Target, an acetyltransferase from Enterobacteriaceae: MRVAVINAQPVGFISRIEHYIDMLFVDPEYTRRGVASALLIPLIKSESELTVDASITAKPFFERYGFQTVKQQRVECRGAWFTNFSMRYKPQH

Starting binder, a nanobody of 115 residues: QLQLVESGGGLVQAGGSMRLSCAASRNSDFVYLGWHRQAPGKQRELVAKIILDLPYYADSVKGRFTISRDNTKNTVYLQMNSLKVEDTAVYYCAAVDSLYGQLYWGQGTQVTVSS

The predicted pose of the binder on its target:
Amino acid sequence: MRVAVINAQPVGFISRIEHYIDMLFVDPEYTRRGVASALLIPLIKSESELTVDASITAKPFFERYGFQTVKQQRVECRGAWFTNFSMRYKPQH
Amino acid sequence: QLQLVESGGGLVQAGGSMRLSCAASRNSDFVYLGWHRQAPGKQRELVAKIILDLPYYADSVKGRFTISRDNTKNTVYLQMNSLKVEDTAVYYCAAVDSLYGQLYWGQGTQVTVSS
Repeated sequence: MRVAVINAQPVGFISRIEHYIDMLFVDPEYTRRGVASALLIPLIKSESELTVDASITAKPFFERYGFQTVKQQRVECRGAWFTNFSMRYKPQH
Repeated sequence: QLQLVESGGGLVQAGGSMRLSCAASRNSDFVYLGWHRQAPGKQRELVAKIILDLPYYADSVKGRFTISRDNTKNTVYLQMNSLKVEDTAVYYCAAVDSLYGQLYWGQGTQVTVSS
């Protein structure tokens, strides 16, 4: 896990399991300040492949950094259904 | 769909106390729980948040307000003490779901502090 800190407070974090990004969070007060980019870029530089299941809201962010949608899917969790996008980053196409 | 429902707002005299509640409509793990407020003619501002199990407060409410959550993590509270007229606002609950990182907002509850 990698944590972004501003003025001694956490404002975002990224975590992964192997090549799968399982969490990218940015504090709503700190959107559009480059926090998500600062968390993601080191992973892109260090890995040959990354995958993520992105929300509708997060999808454009990952696309900007070279992730491509593999499929749209509905996922059941705790009795509810969610739409998300399975996405992959690979430095070479 | 997940809904956040605020309650506990109303009219209170300056110097008084009030507790706001925000209940999630279903069980979910939240990585972010927060209270924001919007006074008339102003932009919405952070009041208090819990991120990575650590509370943070805006300078204007430190020492007077306390954010907490219950053991089920389905409900977040804002205890407001020593209320001032400038605390008058619509208070909104916000949460981010750990599963998909989705941000949810409640409908808001009015808090009015009279002198």

The site lies mostly on the target's strands, which offer the nonpolar Val3, Pro10, Val11, Phe13, Met23, Phe25, Cys77 and Phe82, along with polar Gln9. Target loops add Met1, Pro28 and the charged Asp27, Glu29 and Arg78.

All structures and binding outcomes here are computer predictions, not measurements. Each step mutates the template, the best binder so far. Numbering is sequential along each chain rather than by an antibody scheme, and CDR1 to CDR3 are the nanobody's binding loops.

## Step 1: Y56N

Problem: The starting binder has no reliable pose, so its contacts are unknown. What does trading Tyr56 in CDR2 for a small amide do?

Solution: Predicted affinity is essentially unchanged, and the template stays. There is still no dependable pose to interpret.

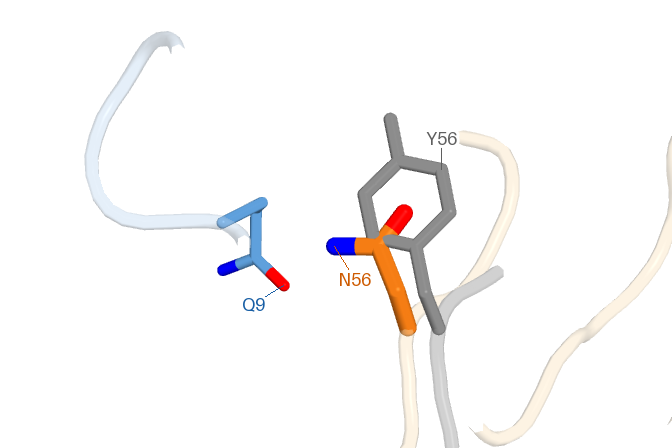
Y56N near target Gln9, with the old side chain gray, the new one orange and target residues blue. Only one of the repeated predictions is pictured each time, with dashes for its possible hydrogen bonds; some don't hold up in repeat predictions, and the text doesn't count them.

## Step 2: G101L

Problem: Gly101 in CDR3 has no side chain and no known contacts. What happens with leucine there?

Solution: Predicted affinity rises sharply, and G101L enters the template. A pose emerges with Leu101 against target Met23. Leucine probably supplies a hydrophobic anchor, and may also stiffen the loop.

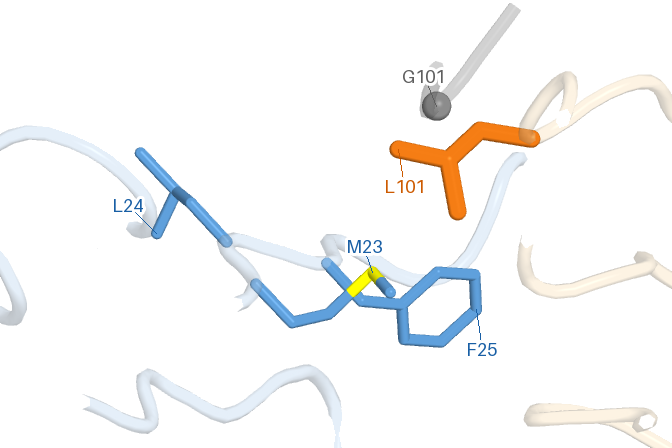
G101L with target Met23, Leu24 and Phe25.

## Step 3: Y32I and L99Y

Problem: Tyr32 in CDR1 rests on target Phe25, and Leu99 in CDR3 on target Cys77. What if the first loses its ring and the second gains one?

Solution: The pair is predicted to destabilize the complex greatly and is dropped. No trustworthy pose remains. Lost aromatic packing on target Phe25 is a possible cause, but this step cannot separate the mutations.

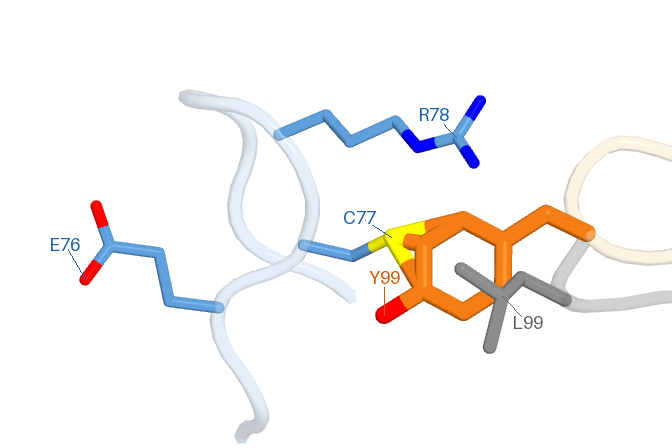
L99Y with target Glu76, Cys77 and Arg78.

## Step 4: V31L and L54R

Problem: Val31 in CDR1 touches target Phe13 and Phe25, while Leu54 in CDR2 touches target Val3. How do a larger leucine and a charged arginine fare?

Solution: Predicted affinity falls steeply, and the pose becomes uncertain. Leucine may crowd the two rings, or arginine may bring charge to a nonpolar contact.

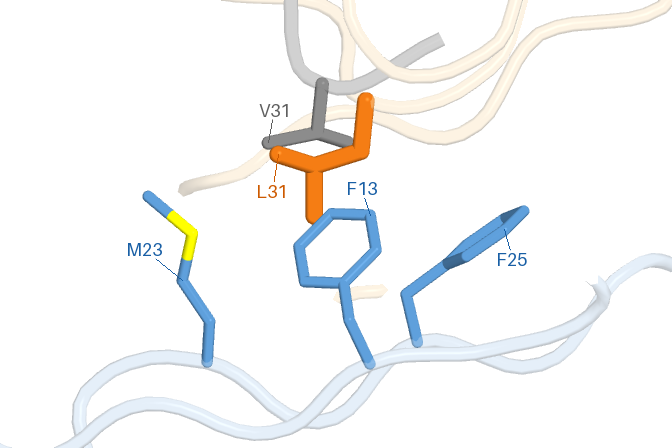
V31L with target Phe13, Met23 and Phe25.

## Step 5: S28D and D97I

Problem: Ser28 in CDR1 grazes target Arg78, and Asp97 in CDR3 has no lasting target contact. What follows from adding an acid at 28 and removing one at 97?

Solution: Predicted affinity falls, so the template stands. Neither new residue holds on to the target, and the pose shifts. Binder Lys49 trades hydrogen bonds to target Gln9 and the Pro10 backbone for a salt bridge with Glu29. Binder Tyr32 and Ser98 reach target Pro28 and the Leu24 backbone, respectively, apparently without making up the loss.

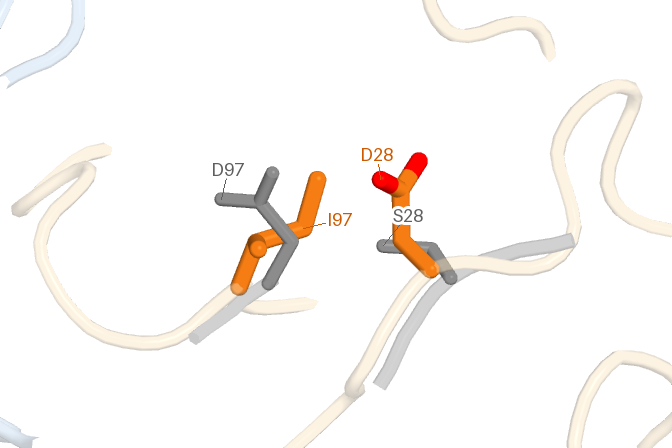
S28D and D97I, with the old binder laid onto the new pose and no target residue near enough to draw.

## Step 6: L52Y and L99Y

Problem: Leu52 in CDR2 lies against target Met1 and Phe13, and binder Leu99 against target Cys77. What if both become tyrosine?

Solution: The pair is predicted to stabilize the complex, and both join the template. Tyr52 keeps the same partners, while Tyr99 adds target Phe82. Broader rings plausibly cover more nonpolar surface, though neither earns the credit alone. Since L99Y is tolerated here, suspicion for step 3 shifts toward Y32I.

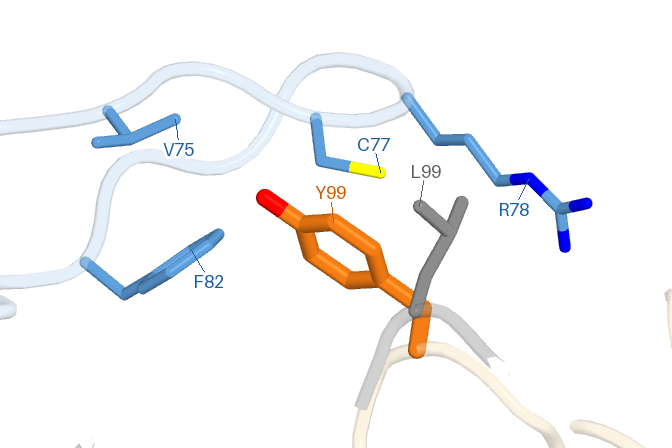
L99Y with target Val75, Cys77, Arg78 and Phe82.

## Step 7: Y56W and V96I

Problem: Binder Tyr56 covers target Gln9 and Pro10, and Val96 in CDR3 meets target Phe25 and Pro28. What does enlarging both do?

Solution: Predicted affinity falls, and neither is kept. Both retain their partners, and binder Leu54 gains target Pro10, but binder Tyr99 and Leu103 lose target Phe82 and Pro28, respectively. The added bulk may nudge CDR3 out of place.

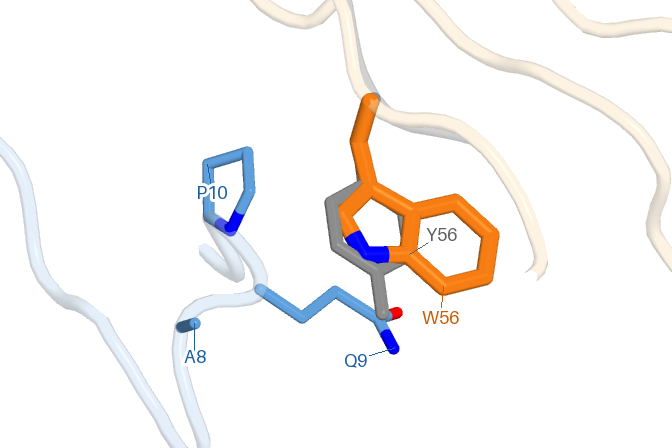
Y56W with target Ala8, Gln9 and Pro10.

## Step 8: Y32N

Problem: Binder Tyr32 leans on target Phe25. What happens when it alone becomes a small, polar asparagine?

Solution: A large fall in predicted affinity follows, and the binder can no longer be placed reliably. This single mutation shows that position 32 matters, probably because asparagine cannot replace a ring's broad contact with target Phe25.

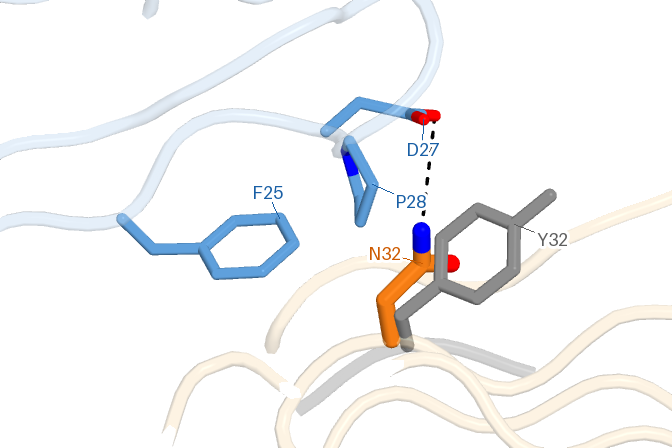
Y32N with target Phe25, Asp27 and Pro28.

## Step 9: D29R and V96F

Problem: Asp29 in CDR1 brushes target Arg78, and binder Val96 sits against target Phe25 and Pro28. How do a reversed charge and a new ring fare?

Solution: They are predicted to destabilize the complex severely, leaving no credible pose. Arg29 may repel target Arg78, or Phe96 may be too large for the valine's space.

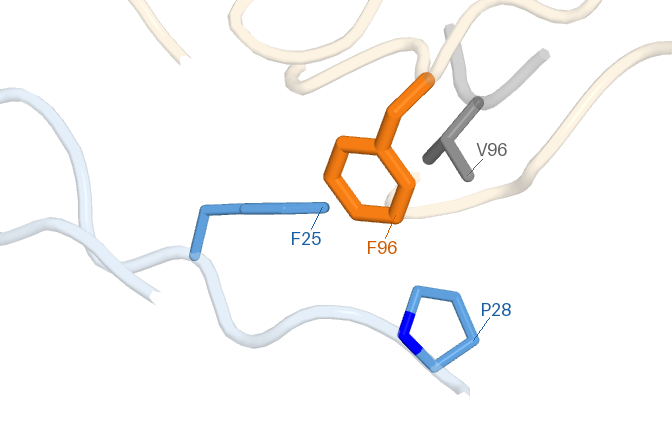
V96F with target Phe25 and Pro28.

## Step 10: S28W

Problem: Binder Ser28 only just reaches target Arg78. What does a much larger tryptophan do?

Solution: Predicted affinity holds about level, and the template keeps serine. Trp28 does lie against target Arg78, as aromatic rings often do with arginine, but an added contact need not bring a net gain.

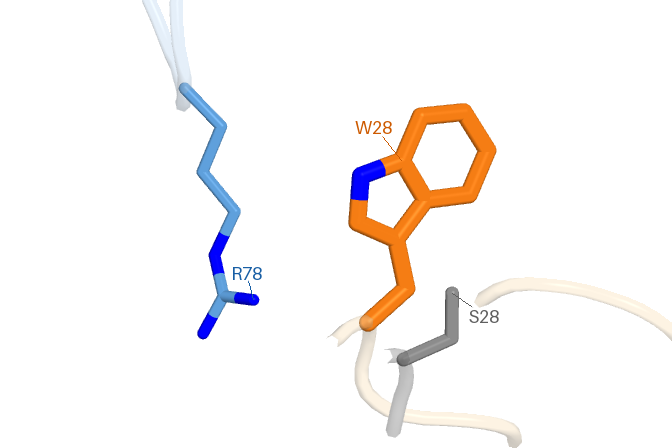
S28W with target Arg78.

## Step 11: Y32R

Problem: Binder Tyr32 touches target Phe25, near the acidic Asp27 and Glu29. What does arginine do in its place?

Solution: Predicted affinity falls, and tyrosine stays. Yet Arg32 still touches target Phe25 and forms salt bridges with both acids, and binder Leu101 also gains that ring. The contacts alone do not explain the loss. Perhaps the bridges fail to repay the cost of stripping water from the charges.

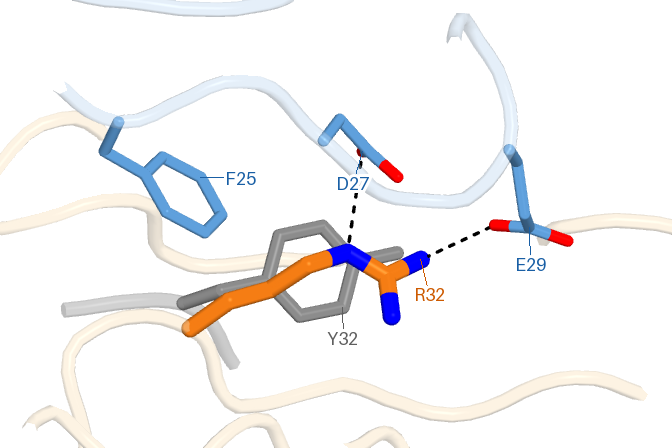
Y32R with target Phe25, Asp27 and Glu29.

## Step 12: I51V and Y56K

Problem: Ile51 in CDR2 nestles among target Val11, Phe13 and Phe25, while binder Tyr56 covers target Gln9 and Pro10. What comes of shortening the first and charging the second?

Solution: Predicted affinity falls a long way, and no clear pose survives. Valine may underfill the hydrophobic patch, or lysine may be a poor substitute for tyrosine's flat face.

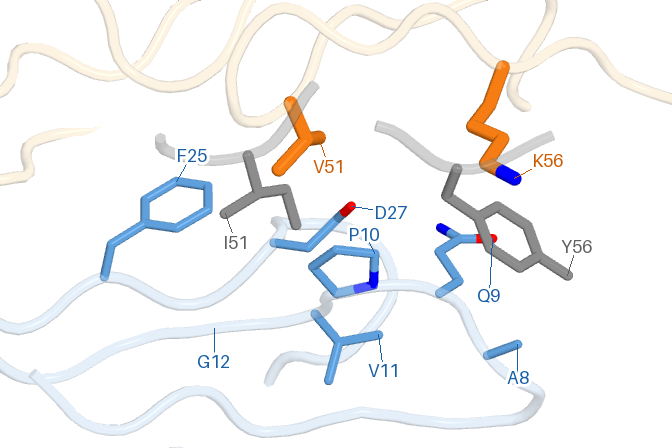
I51V and Y56K with target residues including Gln9, Pro10, Val11 and Phe25.

## Step 13: R26L and Y100Q

Problem: Arg26 in CDR1 makes no consistent target contact, and Tyr100 in CDR3 touches target Phe82. What do leucine and glutamine do?

Solution: Predicted affinity rises, and both mutations are carried forward. Leu26 stays off the target, and Gln100 keeps target Phe82. Binder Ser28 gains a hydrogen bond to target Arg78, while binder Tyr99 loses target Phe82. The new bond, or less positive charge on CDR1, may help, but neither mutation is tested alone.

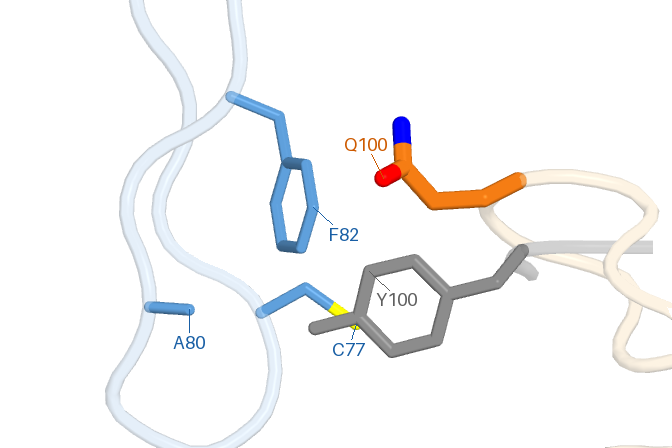
Y100Q with target Cys77, Ala80 and Phe82.

## Step 14: K49S and I51Y

Problem: Lys49 in CDR2 hydrogen-bonds to target Gln9 and the Pro10 backbone and forms a salt bridge with Asp27. Binder Ile51 contacts target Val11, Phe13 and Phe25. What if one shrinks and the other grows?

Solution: The complex is predicted to be strongly destabilized, and its pose is unresolved. Serine probably cannot sustain lysine's polar network, and tyrosine may overfill the isoleucine's space. Either could be responsible.

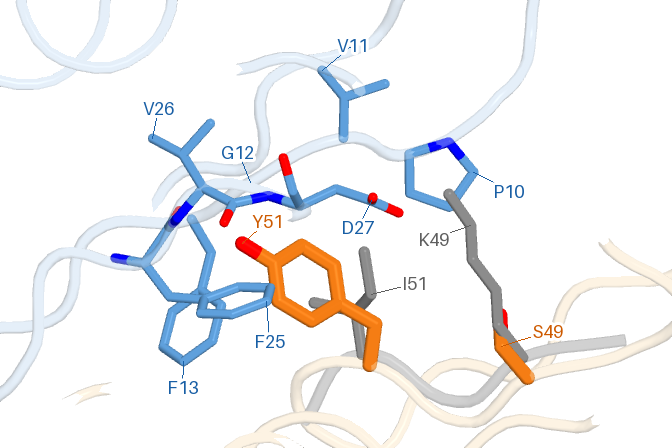
I51Y and K49S laid onto the earlier design's pose, with target residues including Pro10, Phe13, Phe25 and Asp27.

## Step 15: Y32V and I51V

Problem: Binder Tyr32 and Ile51 share target Phe25, and the isoleucine also meets target Val11 and Phe13. What happens with valine at both?

Solution: Predicted affinity falls sharply, though a pose persists. Val32 still reaches target Phe25, but Val51 touches only target Pro10 and Phe13. Binder Val31 exchanges target Phe25 for Met23, and binder Val96 loses target Pro28. Thinner packing around target Phe25 is the likely cost.

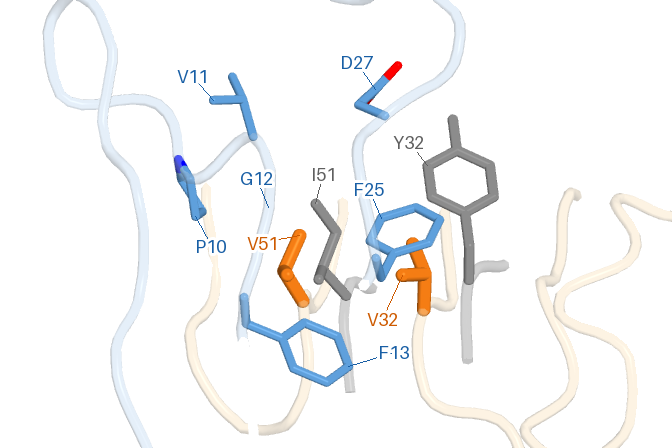
I51V and Y32V with target residues including Pro10, Val11, Phe13 and Phe25.

## Step 16: V96N and L103F

Problem: In CDR3, Val96 contacts target Phe25 and Pro28, and binder Leu103 shares that proline. How do a polar amide and an aromatic ring fare?

Solution: Together they are predicted to destabilize the complex greatly, and the binder's placement becomes doubtful. Asparagine may bury an amide without hydrogen-bond partners, or phenylalanine may fit poorly against the proline.

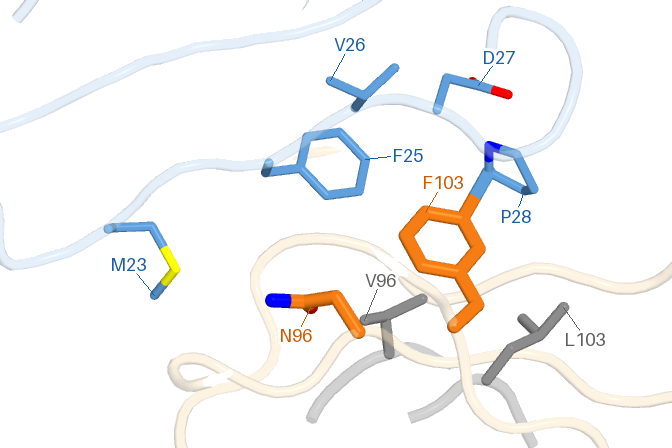
V96N and L103F with target residues including Met23, Phe25 and Pro28.

## Step 17: V31F and Y56R

Problem: Binder Val31 faces target Phe13 and Phe25, and binder Tyr56 lies along target Gln9 and Pro10. What if 31 gains a ring and 56 swaps its ring for a charge?

Solution: Predicted affinity falls heavily, with no reliable pose. As in step 4, a larger residue at 31 may cause crowding, but each time an accompanying arginine clouds the reading.

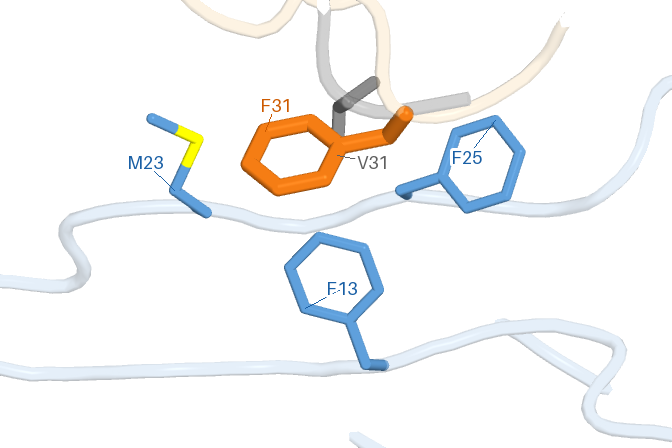
V31F with target Phe13, Met23 and Phe25.

## Step 18: I51Y and Y56I

Problem: Binder Ile51 touches target Val11, Phe13 and Phe25, and binder Tyr56 touches target Gln9 and Pro10. What if they exchange side chains?

Solution: The swap is predicted to destabilize the complex severely and yields no convincing pose. It shares I51Y with step 14, suggesting that a ring fits badly there, although losing Tyr56 may contribute.

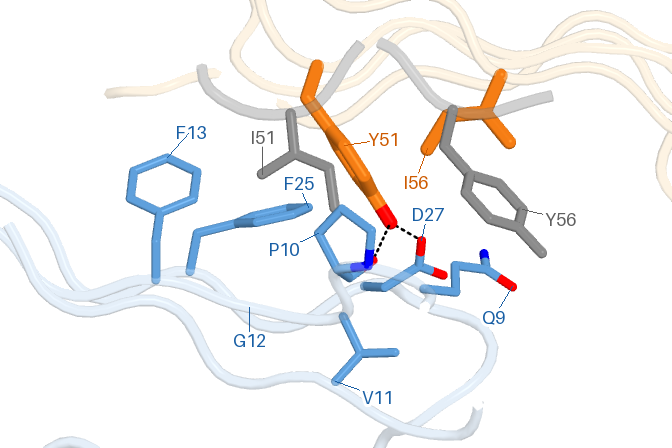
I51Y and Y56I with target residues including Gln9, Pro10, Val11, Phe13 and Phe25.

## Step 19: Y32F and L54M

Problem: Binder Tyr32 meets target Phe25, and binder Leu54 meets target Val3. What follows from removing the tyrosine's hydroxyl and putting methionine at 54?

Solution: Predicted affinity hardly moves, and the template is retained. Both residues keep their partners. Binder His36 gains a hydrogen bond to target Glu29, while binder Leu101 loses target Met23. At 32, the ring seems to matter more than the hydroxyl.

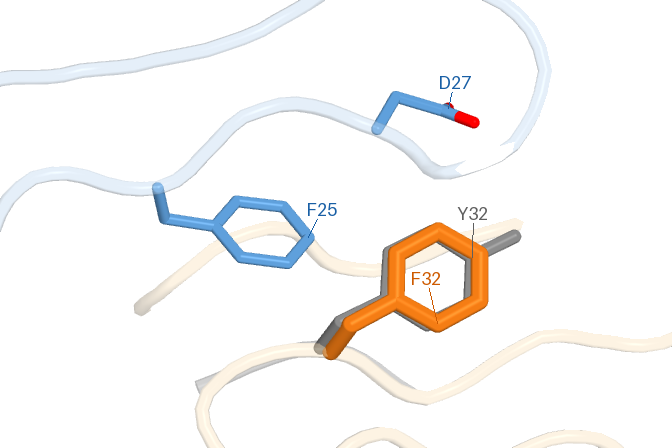
Y32F with target Phe25 and Asp27.

## What this target wants

The best design is the template from step 13, carrying R26L, L52Y, L99Y, Y100Q and G101L. Its predicted affinity is far above that of the starting binder, and its modelled interface is moderately confident.

Final binder: QLQLVESGGGLVQAGGSMRLSCAASLNSDFVYLGWHRQAPGKQRELVAKIIYDLPYYADSVKGRFTISRDNTKNTVYLQMNSLKVEDTAVYYCAAVDSYQLQLYWGQGTQVTVSS

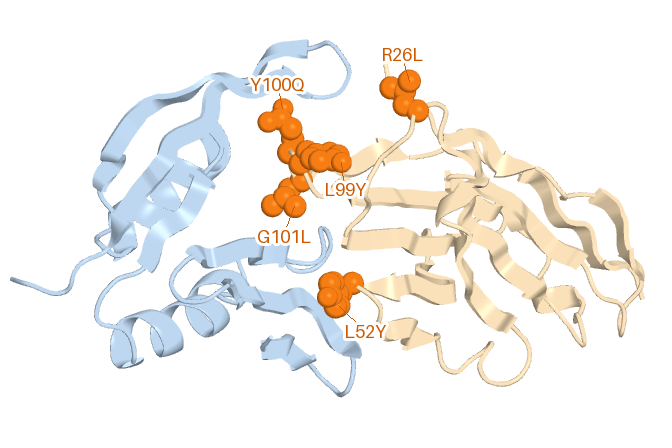
The whole final complex, target pale blue and binder pale orange, with side chains that differ from the start as orange spheres.

The predictions favor a closely fitted hydrophobic core over target Phe13, Met23 and Phe25. The clearest evidence, from single mutations, supports leucine at binder position 101 and an aromatic ring at 32. Paired mutations suggest keeping binder Val31, Ile51 and Val96 nonpolar and at their present sizes.

Around that core, they favor binder Lys49 for polar bonds to target Gln9, Pro10 and Asp27, binder Tyr56 over target Gln9 and Pro10, and binder Leu103 on target Pro28. The binder's tyrosines at 52 and 99 are favored as a pair, the first on target Met1 and Phe13, the second on target Cys77 and Arg78. Binder Leu26 and Gln100 are likewise supported only together. Position 28 tolerates tryptophan, and 54 appears to accept methionine.

The predictions argue against removing the ring at 32, resizing the binder's aliphatic residues around target Phe25, or making that core polar, even when doing so offers new salt bridges.